Side-chain swaps in a nanobody against a Thermosulfurimonas nucleoside phosphorylase domain

A surface that mixes small hydrophobic side chains with long, positively charged ones asks a binder to cover the first without leaving the second buried and unpaired. The site considered here, on a nucleoside phosphorylase domain-containing protein from Thermosulfurimonas, spreads this mixture over helices, loops and a short stretch of strand. The binder is a nanobody, and each mutant is compared with the reference, meaning the best design up to that point. All structures and effects come from computational prediction, and none has been confirmed by experiment.

Target sequence: MLLENLVAAGVREVWVWGWCGSLREELSPGTILVPEKALSAEGTSAYYLPGTRALFPEPELVALWKKLLSRVPVRSFSGTVVSTDAPYREDESFRRRFRKQALAVDMECSALFAAAQKLGIKLAAALLVTDRLSPEGHETLPPSVRRKIFETLLPAFRRIMQEGPGPETARAPKTT

Starting nanobody: EVQLVESGGGLVQAGGSLRLSCVASGITLDDNSMAWYRQPPGNERDWVATILPEVTNYADSVKGRFTVSRDNAKNTLYLQMNSLEPEDTATYYCWDIENGIWGQGTLVTVSS

In silico complex, binder last:
Amino acid sequence: MLLENLVAAGVREVWVWGWCGSLREELSPGTILVPEKALSAEGTSAYYLPGTRALFPEPELVALWKKLLSRVPVRSFSGTVVSTDAPYREDESFRRRFRKQALAVDMECSALFAAAQKLGIKLAAALLVTDRLSPEGHETLPPSVRRKIFETLLPAFRRIMQEGPGPETARAPKTT
Amino acid sequence: EVQLVESGGGLVQAGGSLRLSCVASGITLDDNSMAWYRQPPGNERDWVATILPEVTNYADSVKGRFTVSRDNAKNTLYLQMNSLEPEDTATYYCWDIENGIWGQGTLVTVSS
């Protein structure tokens, strides 16, 4: 729906900011994941691309996301997400099933990648890790904190895209 | 006008500790994301630590030894540095991520 309105308005590139839950200990809340692939555990992607269970963002935009993130002081990773319709069913059995296949779980990427591919839009995403389950408990960032983090990082992203390298664009943290 | 002023640097023996301060003026640190960077002699600035709303991240080289915190009543960001090593010798800078403002730096020298 939203992407279809954007195509009608002539938009051909979309940069998505979203949230995800970690399936891995190294992905702590506050790190950023750039999906290179989304596994579908939701129904919307089949509407756009029937029979497809692995969906892909635009590789050129993925590379640009990685380059942008390398210039801000946040930890980032790239890899596979799994997208689901039902976040309340992300129990131990779901995490055990997908932990070997994906770094994180979200609700949107497989559907967005499928719709973008069908509509001819270049699209890629960056996802803030907002929660992680561990033996010690469930770490989570409240929605107000998620918004504040984005509002803080957005001016930095804009400066990097417009001005290039400078003191405010010093090297990003290394990924482990 | 936004200004950041670092202090607390100095000479310390390996294995010692220092606490750096970064005092902000012209902004309130409560909601701002801040980072610490360091510039070893003759090298580029390297990331050390970041404080986001309710989140902290550290470079692998300092994890477990350094702690970033803030005191909103004093409008001050801190970097507690423990178990210092000679390779921690650098000028340390604080950085306001949102506004793009750097402090002027404070020198830390760790001797063997």

Residues are numbered sequentially along each chain, not by an antibody scheme, and every swap is in the nanobody. In the starting model, CDR1 and CDR2 meet the target helix bearing V145, K148, I149 and T152, while CDR3 reaches target P155 and R159. Framework and CDR residues gather around target P73.

With E54→G + G100→D, in CDR2 and CDR3 respectively, predicted affinity increases. Binder E54 lay against target V145, which the glycine only grazes. G100 hardly reached target R159, whereas the aspartate rests against it and forms a salt bridge. Pairing this positive charge is a plausible source of the gain, although the swaps are not tested apart. This mutant becomes the reference.

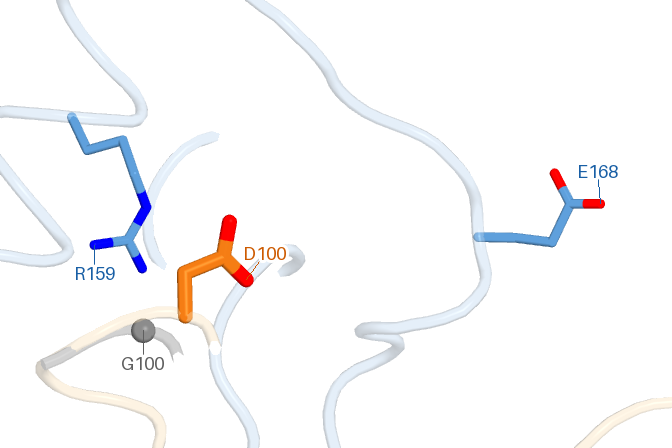
G100→D beside target R159 and E168, with the old side chain in gray, the new one in orange and target residues in blue. Only one of the repeated predictions is pictured each time, with dashes for its possible hydrogen bonds; only those that persist from model to model count as bonds in the text.

S33→F + L52→H is predicted to destabilize the complex severely. In the reference, S33 of CDR1 hydrogen-bonds to target T152, and L52 of CDR2 lies on target V74 and I149. The mutant cannot be placed with confidence, so its contacts are unknown. A bulky ring at 33 may crowd the helix, or a polar histidine may suit the hydrophobic patch poorly.

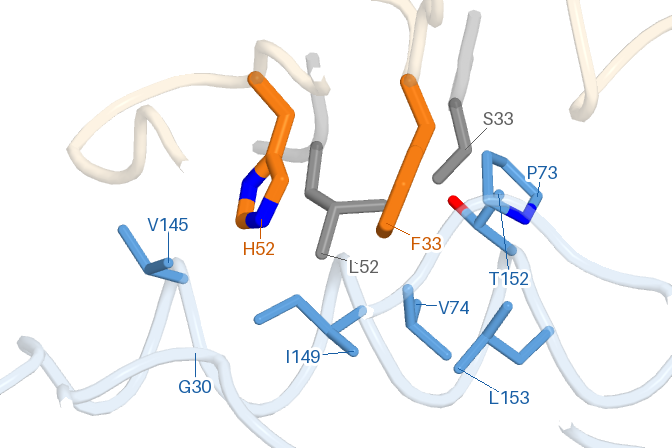
S33→F and L52→H among target P73, V74, I149, T152 and L153.

L52→F alone is favored by the calculation and is carried forward. The phenylalanine keeps target I149 and exchanges V74 for T152. The nanobody shifts, so that its framework W47 lies along target P73, V74 and R75, while A35, P53 and V55 give up some packing. The benefit may come as much from this repositioning as from the larger nonpolar side chain.

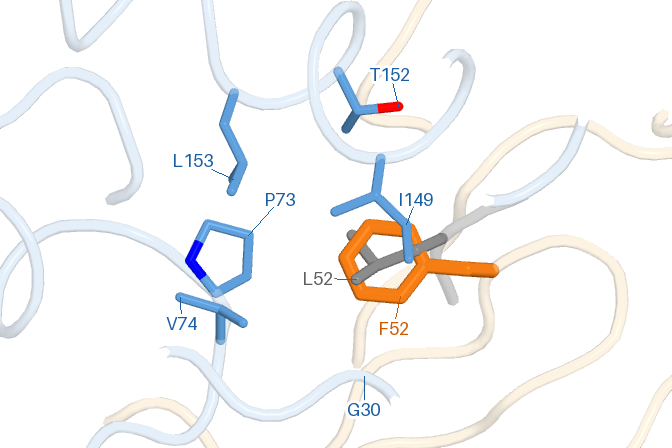
L52→F with target V74, I149, T152 and L153.

The CDR2 swap T50→I is predicted to weaken binding greatly. The threonine sits against target P73 and hydrogen-bonds to its backbone, and the isoleucine mutant yields no reliable arrangement. Isoleucine removes the hydroxyl and adds bulk, either of which could matter so close to the target loop.

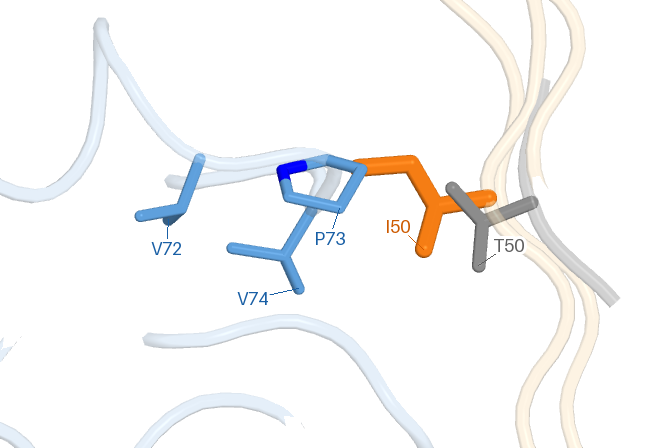
T50→I, laid onto the reference pose, near target V72, P73 and V74.

For D31→L + N57→D, predicted affinity decreases sharply. Position 31 in CDR1 only brushes target K148 before and after. In CDR2, N57 hydrogen-bonded to the backbone of target G30 and R75 and touched V74; the aspartate instead forms a salt bridge with R75, and binder W47 loses V74 and R75. A charge pair seems a poor substitute for those backbone bonds, though L31 may share the blame.

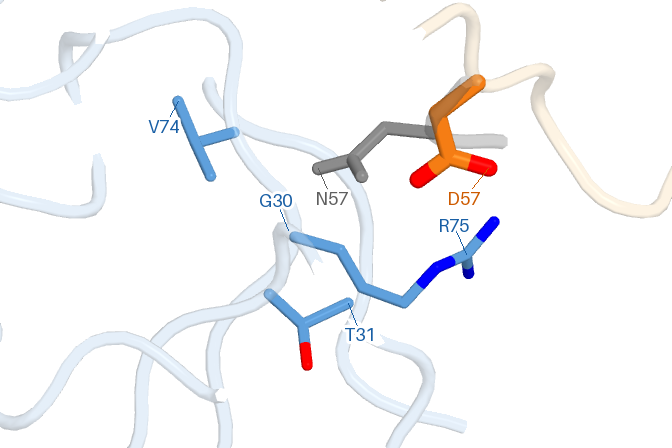
N57→D with target G30, T31, V74 and R75.

S33→A + N57→Q is predicted to stabilize the complex and gives the new reference. The alanine gives up the serine's hydrogen bond to target T152 and has no consistent partner. Glutamine preserves the bonds to the backbone of target G30 and R75 and now lies against R75, while binder F52 gains target V74 and K148. An amide can both donate and accept hydrogen bonds, which may explain its fit here, but the credit belongs to the pair.

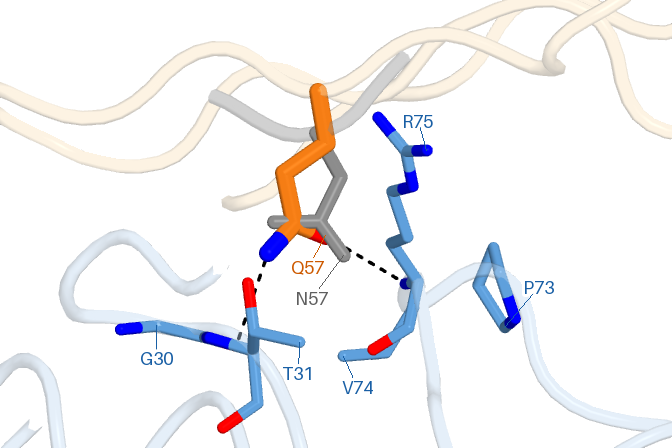
N57→Q with target G30, V74 and R75.

The calculation strongly disfavors V55→P in CDR2. The valine made only glancing contact with target P29 and L141, and the proline actually settles against L141. However, binder F52 loses target K148 and P53 loses V145. Proline restricts the backbone and may distort the loop that presents these neighbors.

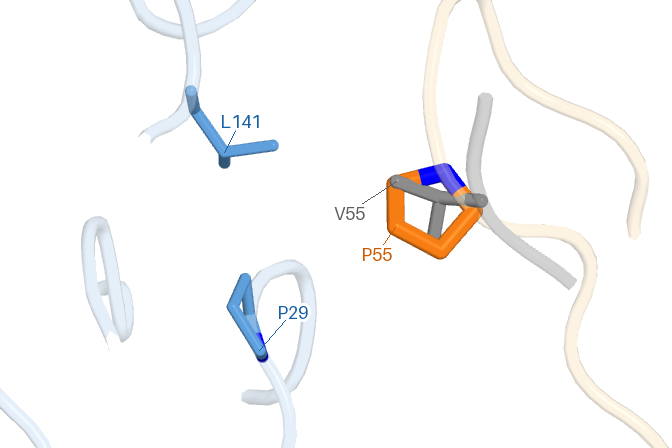
V55→P beside target P29 and L141.

D31→Q + P53→I is predicted to weaken binding. Here D31 holds target K148 through a salt bridge and a backbone hydrogen bond, and the neutral glutamine scarcely reaches it. In CDR2, the isoleucine keeps the proline's contact with K148 but loses V145, and binder F52 and E98 also leave K148. A looser hold on this lysine is a likely cost.

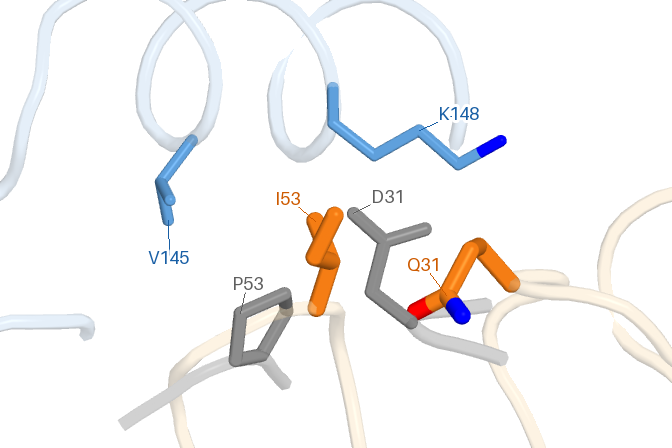
P53→I and D31→Q with target V145 and K148.

F52→Y + P53→V brings a large decrease in predicted affinity. The phenylalanine spanned target V74, V145, K148, I149 and T152, but in a shifted pose the tyrosine keeps only V74 and I149. The valine retains V145 and loses K148. The added hydroxyl may be hard to accommodate on a largely nonpolar patch, although the valine could also be responsible.

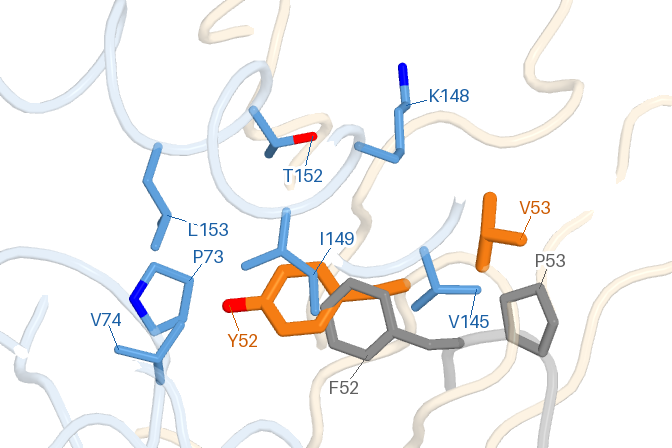
F52→Y and P53→V with target V74, V145, K148, I149 and T152.

T50→A + P53→L leaves predicted affinity essentially unchanged, and the reference stays. The alanine touches target P73 without the threonine's hydrogen bond, while the leucine keeps V145 and K148 and adds S144. Unless the leucine hides a loss, that bond is dispensable, which suggests that bulk was the trouble with isoleucine at 50.

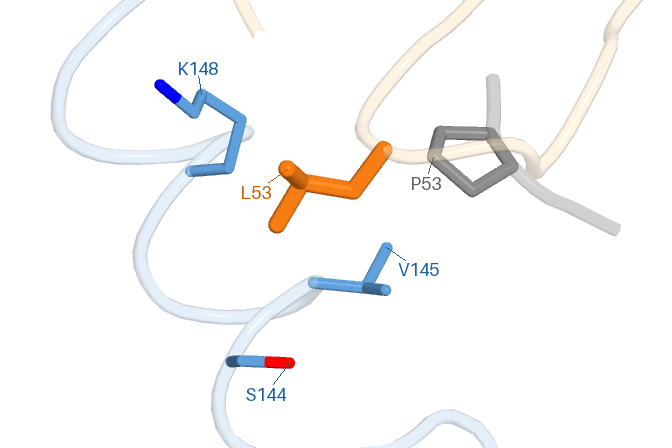
P53→L beside target S144, V145 and K148.

F52→E is predicted to destabilize the complex markedly. No dependable pose remains to replace the ring's broad contact with target V74 and the helix. Even with target K148 nearby, a carboxylate between V74 and I149 would probably shed water with too little in return.

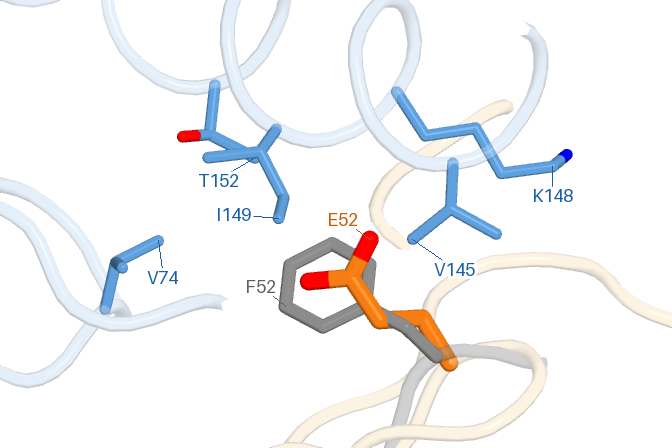
F52→E, laid onto the reference pose, with target V74, V145, K148, I149 and T152.

D30→E + F52→L is predicted to strengthen binding, and both swaps are kept. Neither acid at CDR1 position 30 has a stable target contact. The restored leucine covers only target V74 and I149, but the pose shifts: binder A33 now rests on target T152 with a backbone hydrogen bond, and framework Y37 bonds to the backbone of target R171. Binder E98 loses its salt bridge to K148. Since phenylalanine was preferred earlier, the best size at 52 may depend on the residues changed since, including E30.

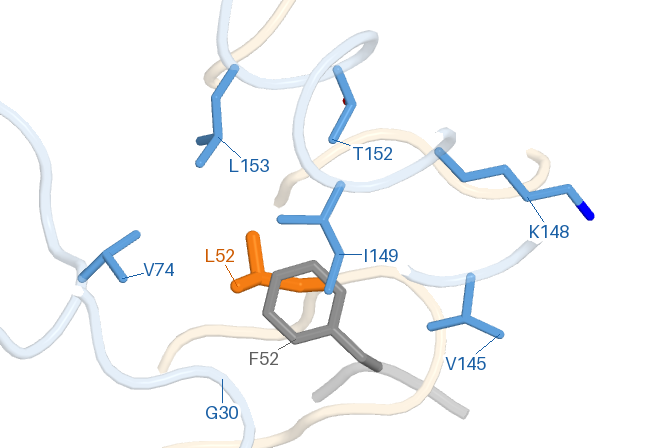
F52→L with target V74, V145, K148, I149 and T152.

W95→Q in CDR3 has no appreciable effect on predicted affinity and is not adopted. The tryptophan lies against target P73 and A170, whereas glutamine only skims P73. This packing apparently contributes little, perhaps because other binder residues also surround the proline.

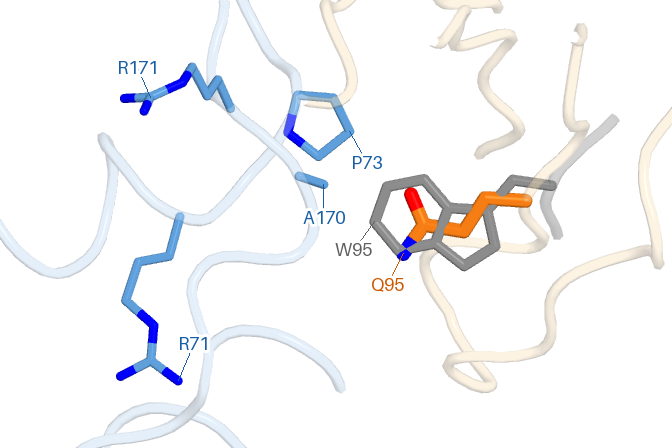
W95→Q with target R71, P73, A170 and R171.

L52→Y + W95→F is heavily disfavored by the calculation. The tyrosine keeps target I149 but moves from V74 toward V145 and K148, and F95 lacks the tryptophan's contacts. As the pose shifts, binder A33 leaves target T152, and the salt bridge to K148 passes from D31 to E98. Because position 95 tolerated glutamine, tyrosine is the likelier cause, though it is never tested alone.

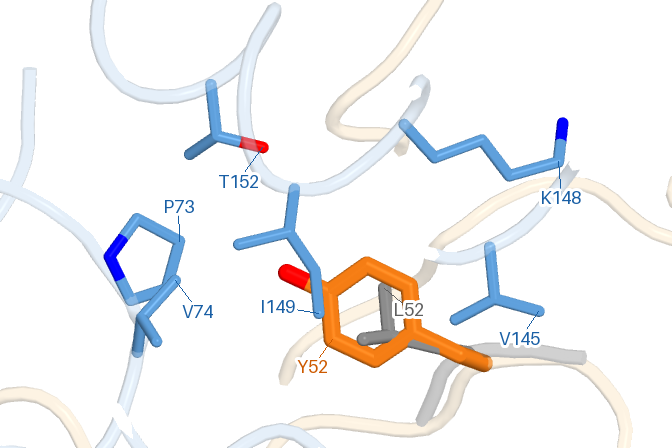
L52→Y, with the old binder laid onto the new pose, near target V74, V145, K148, I149 and T152.

With Q57→R, predicted affinity decreases steeply, and no trustworthy pose emerges. The glutamine bonded to the backbone of target G30 and R75 and lay against R75. Arginine would bring a longer, positive side chain next to that target arginine, so both crowding and repulsion are plausible.

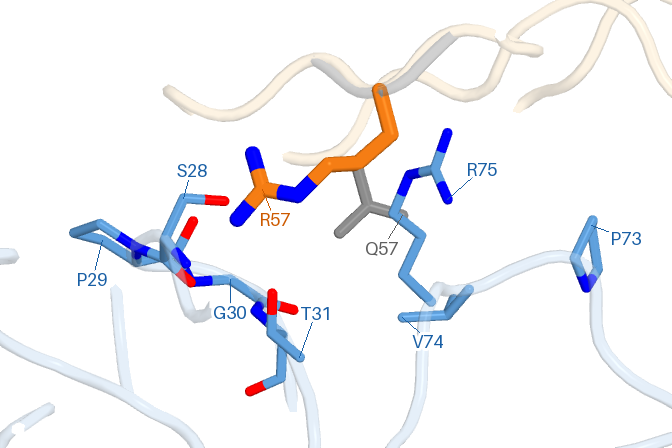
Q57→R, laid onto the reference pose, near target P29, G30, T31 and R75.

A33→R + P53→M is predicted to weaken binding drastically and leaves the nanobody's placement uncertain. The alanine sat against target T152, and the proline against K148, I149 and T152. As with phenylalanine earlier, a large residue at 33 may not fit against the helix, but both cases involve a second swap.

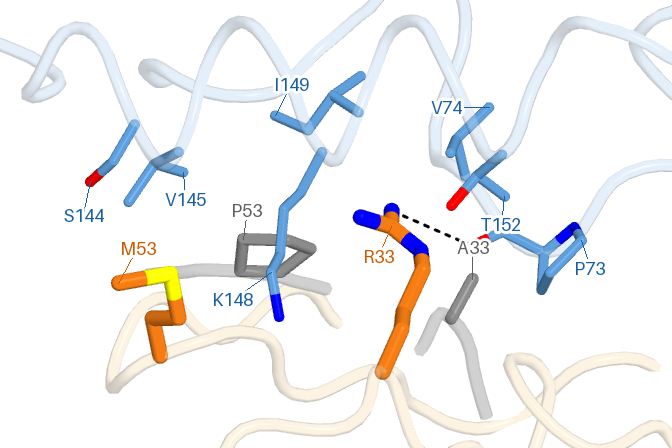
A33→R and P53→M with target V145, K148, I149 and T152.

A35→L + D100→M is predicted to destabilize the complex substantially, again without a credible pose. In the reference, A35 of CDR1 touches target P73, and D100 pairs with target R159. Leucine may overfill the space by the proline, and methionine cannot form the salt bridge; their shares cannot be separated.

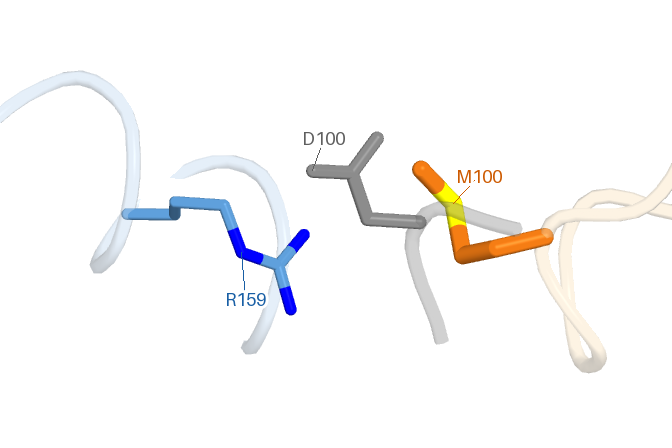
D100→M beside target R159.

The best design overall is the reference produced by D30→E + F52→L. It differs from the start by D30→E + S33→A + E54→G + N57→Q + G100→D, with position 52 back at leucine. Its interface is modelled with confidence, and its predicted binding is much stronger than that of the starting nanobody.

Final nanobody: EVQLVESGGGLVQAGGSLRLSCVASGITLEDNAMAWYRQPPGNERDWVATILPGVTQYADSVKGRFTVSRDNAKNTLYLQMNSLEPEDTATYYCWDIENDIWGQGTLVTVSS

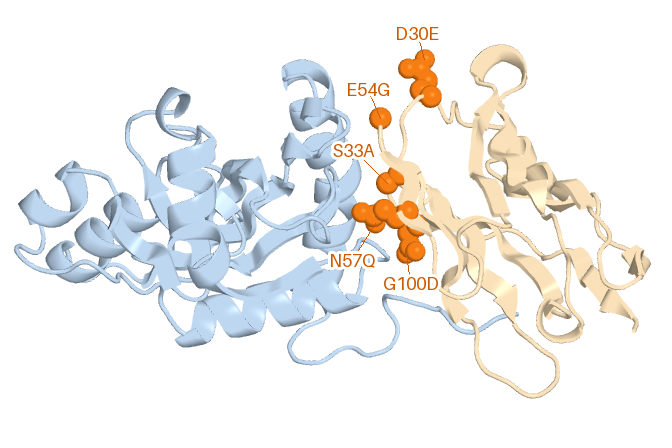
The final complex, with the target in pale blue, the binder in pale orange and side chains that differ from the start as orange spheres.

For this target, the predictions favor a nonpolar leucine or phenylalanine at binder position 52, over target V74 and I149, and a neutral amide at 57, bonded to the backbone of target G30 and R75. They favor small residues at 33, against target T152, and at 35 and 50, against target P73, with acids at 31 and 100 to meet target K148 and R159. The evidence for 31, 33, 35 and 100 comes only from paired swaps. Position 95 accepts the loss of its ring, and 53 tolerates leucine alongside A50. The calculations argue against polar or charged groups at 52, either charge at 57, proline at 55, and added bulk where the nanobody lies close to target P73 and T152.